User: The target is PTS sugar transporter subunit IIB from Bacillota, possibly one domain of it: MKPTILVCCASSVATSTIVAGKVREILDDQGFDVEVIQSSFAEMNSKIEMRHPCLIMVTGAVSTPEDIPALVATPFLTGIGKEAIIEKMCEIVGQAVAGK

The starting binder is a nanobody: QVQLVETGGGLVQPGGSLKLSCAASGSGFYFSRMGWYRQAPGKQRELVATMAKYGYTESEDSVKGRFTISRDNAKNTVYLQMNSLKPEDTAVYYCNARVYRDSFYDYWGQGTQVTVSS

Predicted structure:
Amino acid sequence: MKPTILVCCASSVATSTIVAGKVREILDDQGFDVEVIQSSFAEMNSKIEMRHPCLIMVTGAVSTPEDIPALVATPFLTGIGKEAIIEKMCEIVGQAVAGK
Amino acid sequence: QVQLVETGGGLVQPGGSLKLSCAASGSGFYFSRMGWYRQAPGKQRELVATMAKYGYTESEDSVKGRFTISRDNAKNTVYLQMNSLKPEDTAVYYCNARVYRDSFYDYWGQGTQVTVSS
Repeated sequence: MKPTILVCCASSVATSTIVAGKVREILDDQGFDVEVIQSSFAEMNSKIEMRHPCLIMVTGAVSTPEDIPALVATPFLTGIGKEAIIEKMCEIVGQAVAGK
Repeated sequence: QVQLVETGGGLVQPGGSLKLSCAASGSGFYFSRMGWYRQAPGKQRELVATMAKYGYTESEDSVKGRFTISRDNAKNTVYLQMNSLKPEDTAVYYCNARVYRDSFYDYWGQGTQVTVSS
């Protein structure tokens, strides 16, 4: 089963779609075979339980399980610190793909 | 803007070796893929090898086993070790960087001539 990245944004559905699109595009360019799914804050815990993501990308203040890596996705919206978040995302996902 | 500086081309006998180097500069860019393309006279530019930042590589079948791509991510530098060179490898070799900032952009070097003598 291919690794799953969960994108959870506090902002509008349009904002969540933009972040998920950028995440998917970057991971595809690295050659990672992964699935990117979106969630509202209200649905987040249910989707974590169902999908077991290897990485959670969040915008806003929300509690996530300690056993799953979580990154703040705000830089995809602001542009500030985007390089570092992309690098960390690709590192985590790369390890998950290799470890399966 | 991104600037790519290529080195290492030249004239070599069949069976010889060359190592190409391409250093990229530019702040605010994520260097997603770096690699090499080549263009022989009268032919279209073709892929030689590319490498993602985290180890994924793609290369042309005709160079597999002879050419090795590598990266130094700290220096944003890509290398192409070319062994067992053949006359049909004669071409201008172009460095390519596929970078991300607000979208994906492709940048190209000026090219370096590789000539394998007949």

How does it sit?

Advisor: Every structure and every gain, loss or tie here is a computational estimate, not a measurement. Numbering is sequential along each chain rather than by an antibody scheme.

The binder's CDR loops cover a largely helical site. In CDR1, Y30 rests on target I86, E87 and C90, while S32 and R33 hydrogen-bond to target D29, and S32 also to Q30. In CDR2, K53 forms a salt bridge with target E87, and Y54 lies against C90 and E91. In CDR3, R98 pairs with target D29, Y100 covers I26 and I86, and F104 meets E25, I26 and D29.

User: The first step is Y to H at position 56, where the CDR2 tyrosine grazes target Q30 and G31. Does it compromise predicted binding?

Advisor: No, it is a predicted improvement and becomes the incumbent, the best design so far. H56 settles against target G31, perhaps because a smaller ring fits this loop more easily.

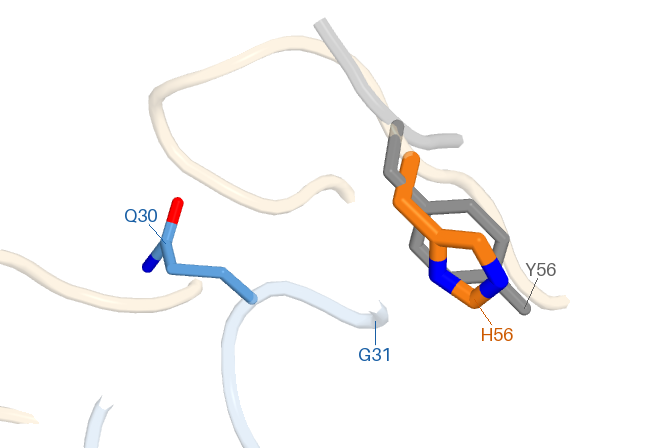
Y to H at position 56 beside target Q30 and G31, with the old side chain gray, the new one orange and target residues blue. Only one of the repeated predictions is pictured each time, with dashes for its possible hydrogen bonds; the discussion ignores those that don't recur across predictions.

User: Take G to W at position 28, R to G at 98 and Y to K at 100. G28 brushes target E83, R98 pairs with D29, and Y100 touches I26, K82 and I86. Does the modelled grip weaken or strengthen?

Advisor: It weakens greatly, and no reliable pose emerges. Losing a salt bridge and putting charge against isoleucines are plausible causes, but the substitutions cannot be judged separately.

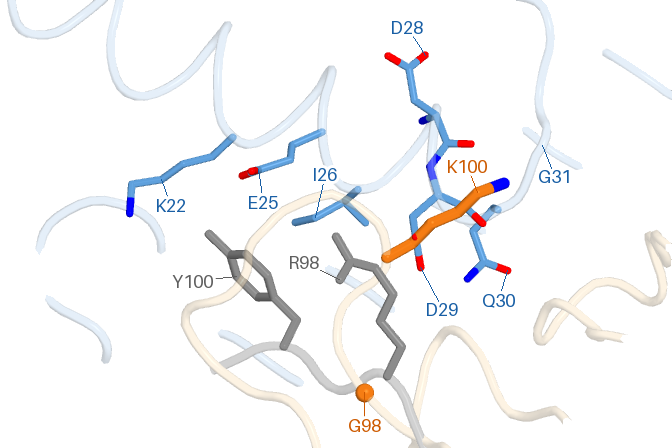
Y to K at position 100 and R to G at 98, overlaid on the earlier pose, near target K22, I26 and D29.

User: Binder Y30 now lies against target E83, I86 and E87. Does Y to F at position 30 lose predicted affinity?

Advisor: No, the computed gain is large, and this becomes the incumbent. F30 contacts target Q30, I86, E87 and C90. Without its hydroxyl, the ring probably sits more comfortably in this partly nonpolar patch.

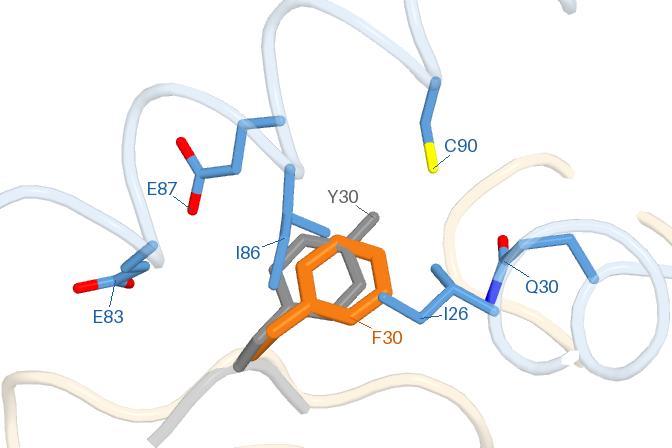
Y to F at position 30 among target Q30, I86, E87 and C90.

User: Binder S32 hydrogen-bonds to target D29 and Q30. Is the variant with S to A at position 32 predicted to bind more strongly than the incumbent?

Advisor: No, it is predicted to be far weaker. Only the backbone bond to target Q30 survives, although binder D102 gains a salt bridge with K82. The serine's hydroxyl appears to matter in this version of the loop.

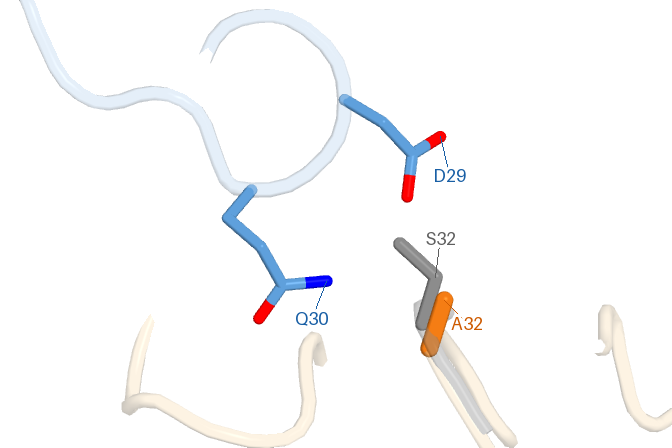
S to A at position 32 beside target D29 and Q30.

User: Binder F29 only skims target E83. Is F to Y at position 29 expected to enhance or reduce affinity?

Advisor: It is expected to do neither, so the incumbent stays. Tyrosine skims E83 too, suggesting a peripheral position.

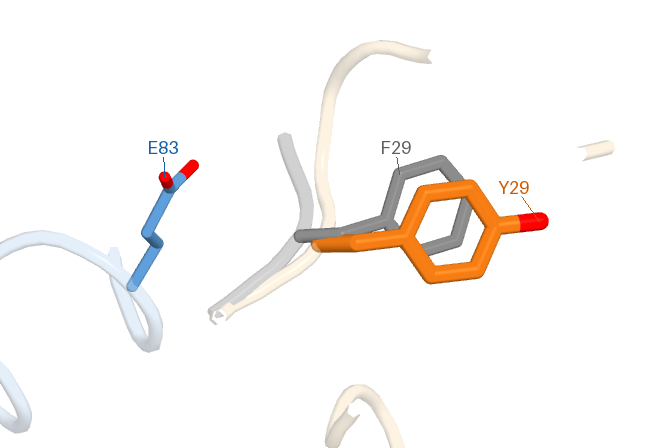
F to Y at position 29 near target E83.

User: Categorise the predicted effect of F to L at position 104, where the ring covers target E25, I26 and D29: enhancing, reducing or neutral.

Advisor: Neutral in the prediction, and not adopted. L104 gives up I26, keeps the other contacts and adds a backbone hydrogen bond to E25. Binder H56 gains target Q30 while F30 loses C90, so the changes may offset each other.

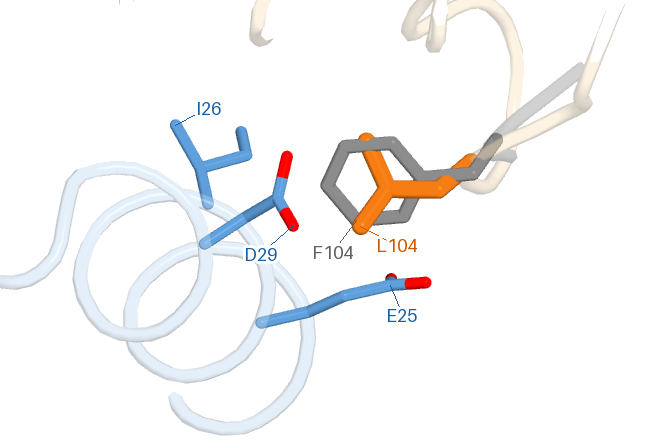
F to L at position 104 beside target E25, I26 and D29.

User: Now combine Y to F at position 54, Y to F at 100 and F to L at 104. Y54 lies on target F32, C90 and E91, Y100 on I26 and I86, and F104 as before. Does this compromise predicted binding?

Advisor: No, it is a predicted improvement, and all three enter the incumbent. F54 keeps the tyrosine's contacts, F100 adds target K22 and K82, and L104 behaves as it does alone. Since that leucine is neutral by itself, removing one or both hydroxyls may improve packing, but neither removal is isolated.

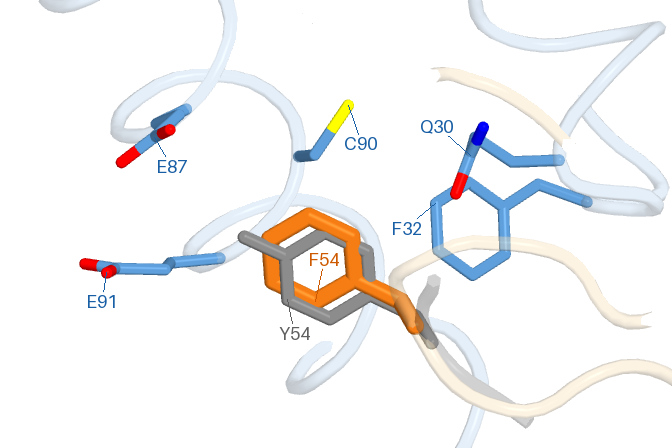
Y to F at position 54 among target Q30, F32, C90 and E91.

User: Binder F30 rests on target Q30, I86 and E87. Does F to R at position 30 weaken or strengthen the modelled grip?

Advisor: It weakens it severely, leaving no trustworthy pose. Despite the nearby glutamates, a charged, flexible chain is probably a poor replacement for a ring against I86.

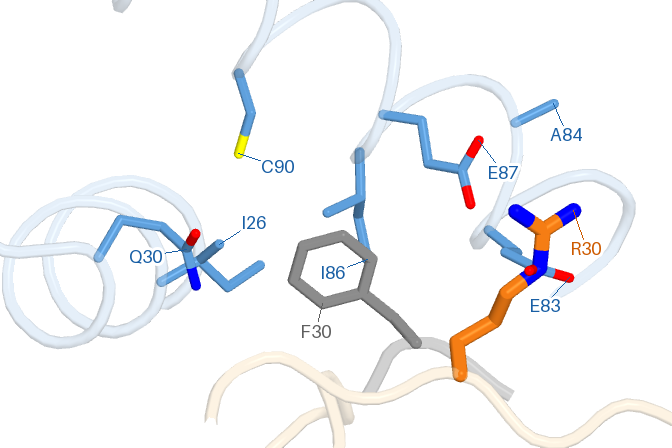
F to R at position 30, overlaid on the earlier pose, near target I26, I86 and E87.

User: The backbone of binder R101 hydrogen-bonds to target K82. Does R to N at position 101 lose predicted affinity?

Advisor: No, predicted affinity is preserved, and the incumbent stands. N101 keeps that bond and adds another to K82, which also pairs with binder D102. The extra contacts bring no clear gain, and the model does not show why.

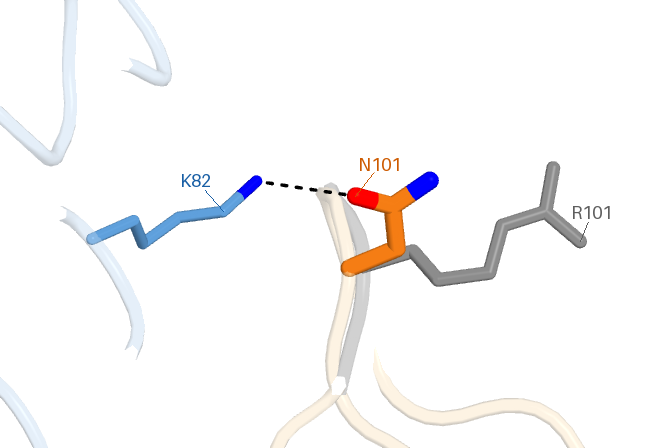
R to N at position 101 beside target K82.

User: Consider R to K at position 33, A to M at 52 and D to N at 102. R33 bonds to the backbone of target D29, A52 touches Q30, and D102 makes a backbone bond with K22. Is this a stronger predicted binder?

Advisor: No, it is computed to be much weaker, with no dependable placement. Methionine might crowd Q30, or lysine might miss the arginine's bond, but the cause is unresolved.

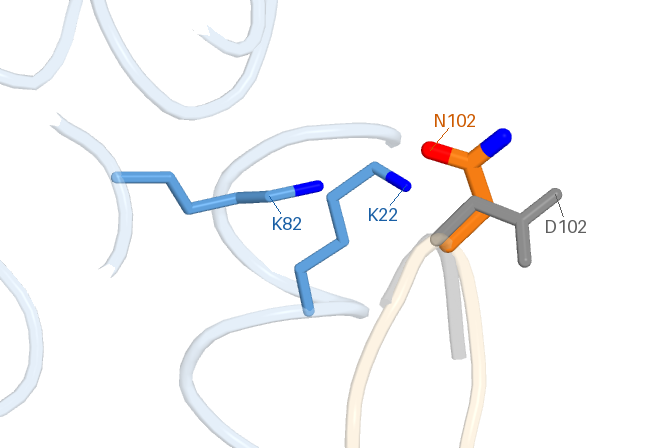
D to N at position 102 near target K22 and K82.

User: Take S to G at position 32, F to L at 100 and L to I at 104. S32 bonds to target D29 and Q30, F100 touches K22, I26, K82 and I86, and L104 meets E25 and D29. Is this expected to enhance or reduce affinity?

Advisor: It is expected to reduce it sharply. G32 loses its hydrogen bonds, L100 retains only the isoleucines, and I104 loses the backbone bond to E25. Binder H56 also leaves target Q30. These losses may add up, though their shares are unknown.

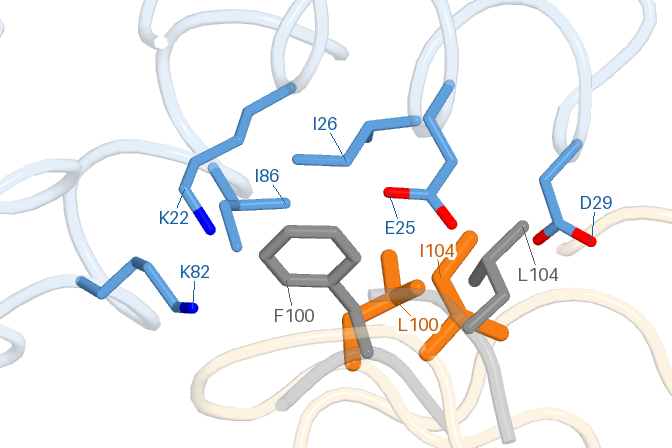
F to L at position 100 and L to I at 104 near target E25, I26, D29 and I86.

User: Categorise the predicted effect of K to S at position 53, F to P at 54 and L to H at 104. K53 pairs with target E87, F54 covers F32, C90 and E91, both bond through their backbones to Q30, and L104 meets E25 and D29.

Advisor: Strongly affinity-reducing in the model, which finds no convincing pose. A charge and a ring disappear together, and proline cannot donate a backbone hydrogen bond. Any of the substitutions could contribute.

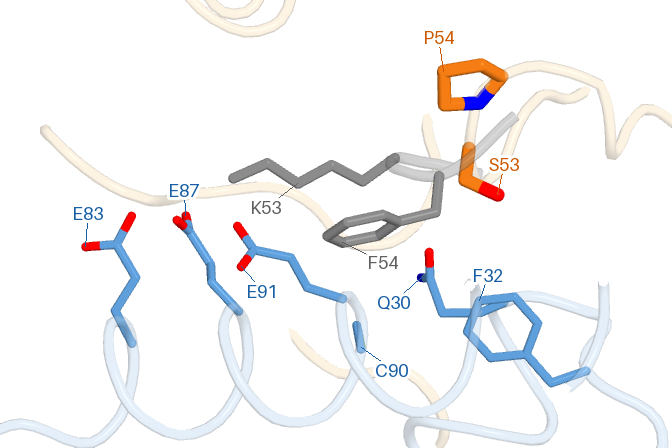
F to P at position 54 and K to S at 53, overlaid on the earlier pose, near target Q30, F32 and E87.

User: Combine F to Y at position 29, F to W at 30 and S to A at 32. F29 skims target E83, F30 touches Q30, I86 and E87, and S32 bonds to D29 and Q30. Does this compromise predicted binding?

Advisor: No, it is a predicted improvement and the new incumbent. W30 spans target I26, Q30, E83, I86 and C90 and hydrogen-bonds to E87, which binder F54 now also touches. Y29 remains peripheral, A32 keeps only its backbone bond, and R101 loses its bond to K82.

Earlier, the tyrosine alone is neutral and the alanine alone costly. The broad indole ring, with its hydrogen-bond donor, is therefore the likeliest source of the gain, though it is never tried alone.

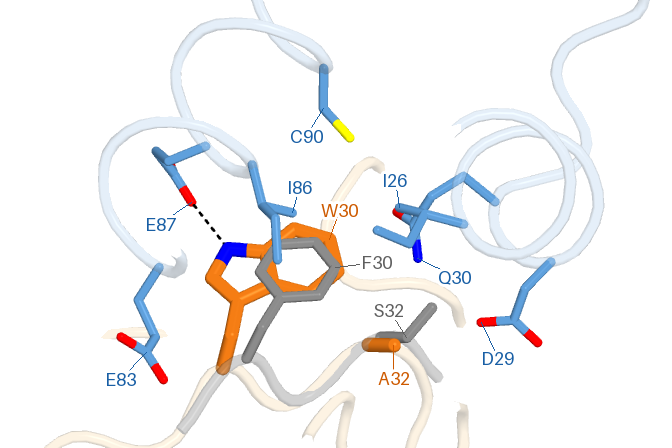
F to W at position 30 and S to A at 32 among target I26, D29, Q30, I86 and E87.

User: Binder F100 now contacts target K22, I26, F76, K82 and I86. Does F to L at position 100 weaken or strengthen the modelled grip?

Advisor: It weakens it. L100 reaches only K82 and I86, and binder K53 loses its salt bridge with E87. Binder R101, D102 and L104 make new contacts, but these apparently cannot replace the ring's coverage.

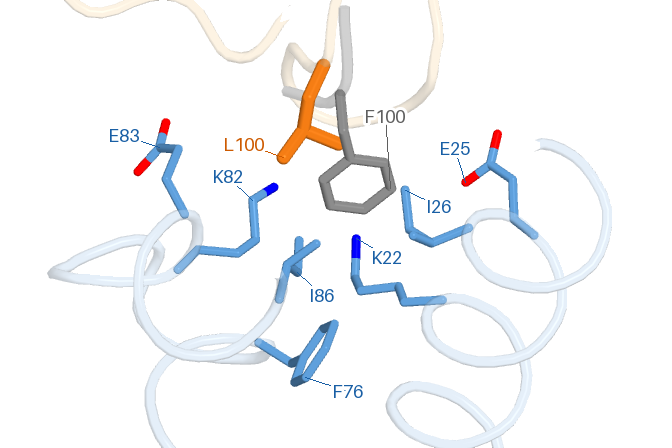
F to L at position 100 among target K22, I26, F76, K82 and I86.

User: Take R to G at position 33, F to L at 54 and S to A at 103. R33 now also forms a salt bridge with target D29, F54 covers F32, E87, C90 and E91, and S103 grazes E25. Is predicted affinity lost?

Advisor: Yes, the predicted loss is large, and the pose is uncertain. Removing the arginine or the ring seems likelier to matter than changing the peripheral serine.

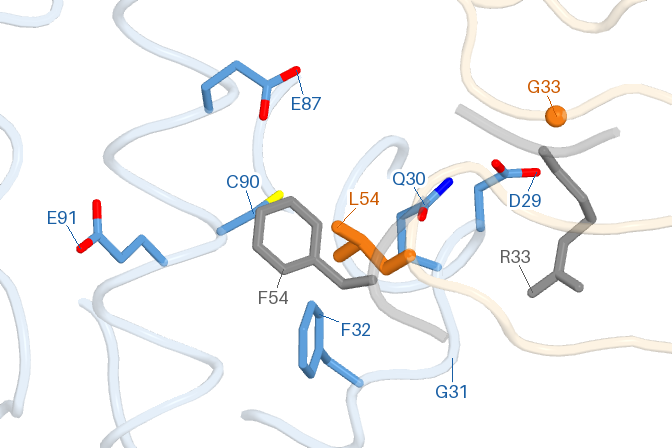
F to L at position 54 and R to G at 33 near target D29, F32 and C90.

User: With F54 on those same target residues, does F to W at position 54 give a stronger predicted binder?

Advisor: No, a weaker one by prediction. W54 keeps target F32, C90, E91 and the backbone bond to Q30, but loses E87. The larger ring may fit less snugly.

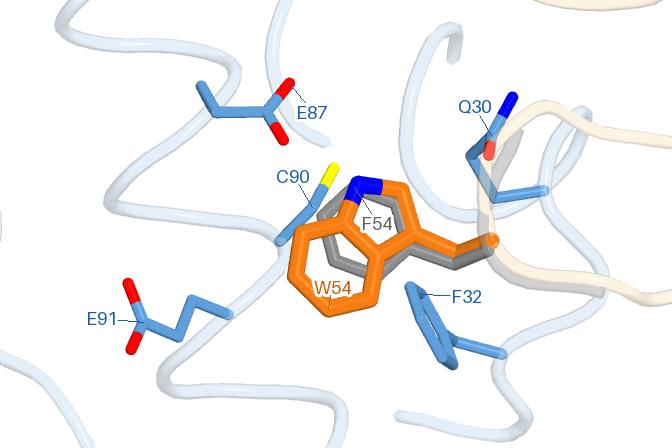
F to W at position 54 among target F32, E87, C90 and E91.

User: Starting from that same phenylalanine, is F to L at position 54 alone expected to enhance or reduce affinity?

Advisor: It is expected to reduce it greatly. L54 keeps target F32, C90 and the Q30 bond but loses E87 and E91, even as binder W30 gains packing against E87. Leucine probably covers too little of this surface.

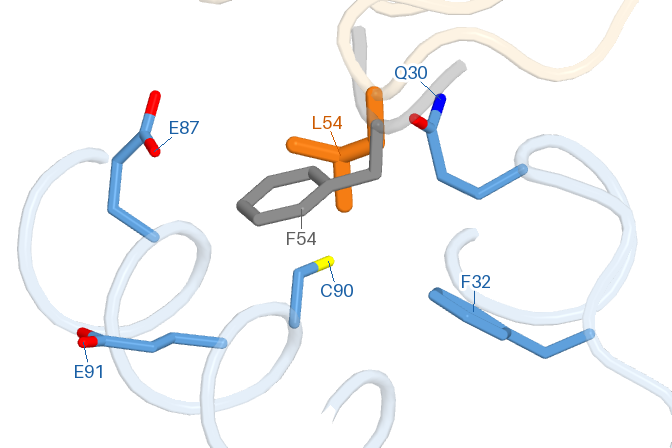
F to L at position 54 among target F32, E87, C90 and E91.

User: Which design is best overall, and what does this target want?

Advisor: The best is the last incumbent: QVQLVETGGGLVQPGGSLKLSCAASGSGYWFARMGWYRQAPGKQRELVATMAKFGHTESEDSVKGRFTISRDNAKNTVYLQMNSLKPEDTAVYYCNARVFRDSLYDYWGQGTQVTVSS

It differs from the start at Y29, W30, A32, F54, H56, F100 and L104. It is predicted to bind far better, with a confidently modelled interface.

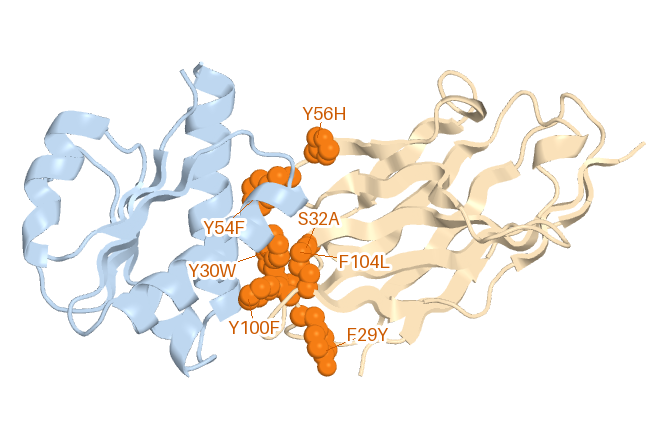
The whole final complex, target pale blue and binder pale orange, with side chains that differ from the start as orange spheres.

The predictions favor aromatic side chains at three binder positions. Position 30 suits phenylalanine or, in the final loop, tryptophan, against target Q30, I86 and E87. Position 54 suits phenylalanine over target F32, C90 and E91, ahead of tryptophan and far ahead of leucine. Position 100 suits phenylalanine across target I26, F76 and I86.

Around these, the best design keeps R33 and R98 paired with target D29, and K53 with E87, although none is changed alone. Histidine is favored over tyrosine at 56, while 29, 101 and 104 tolerate the single substitutions tried.

The predictions argue against arginine at 30, leucine at 54 or 100, and removing the hydroxyl at 32, a loss tolerated here only alongside W30 and Y29.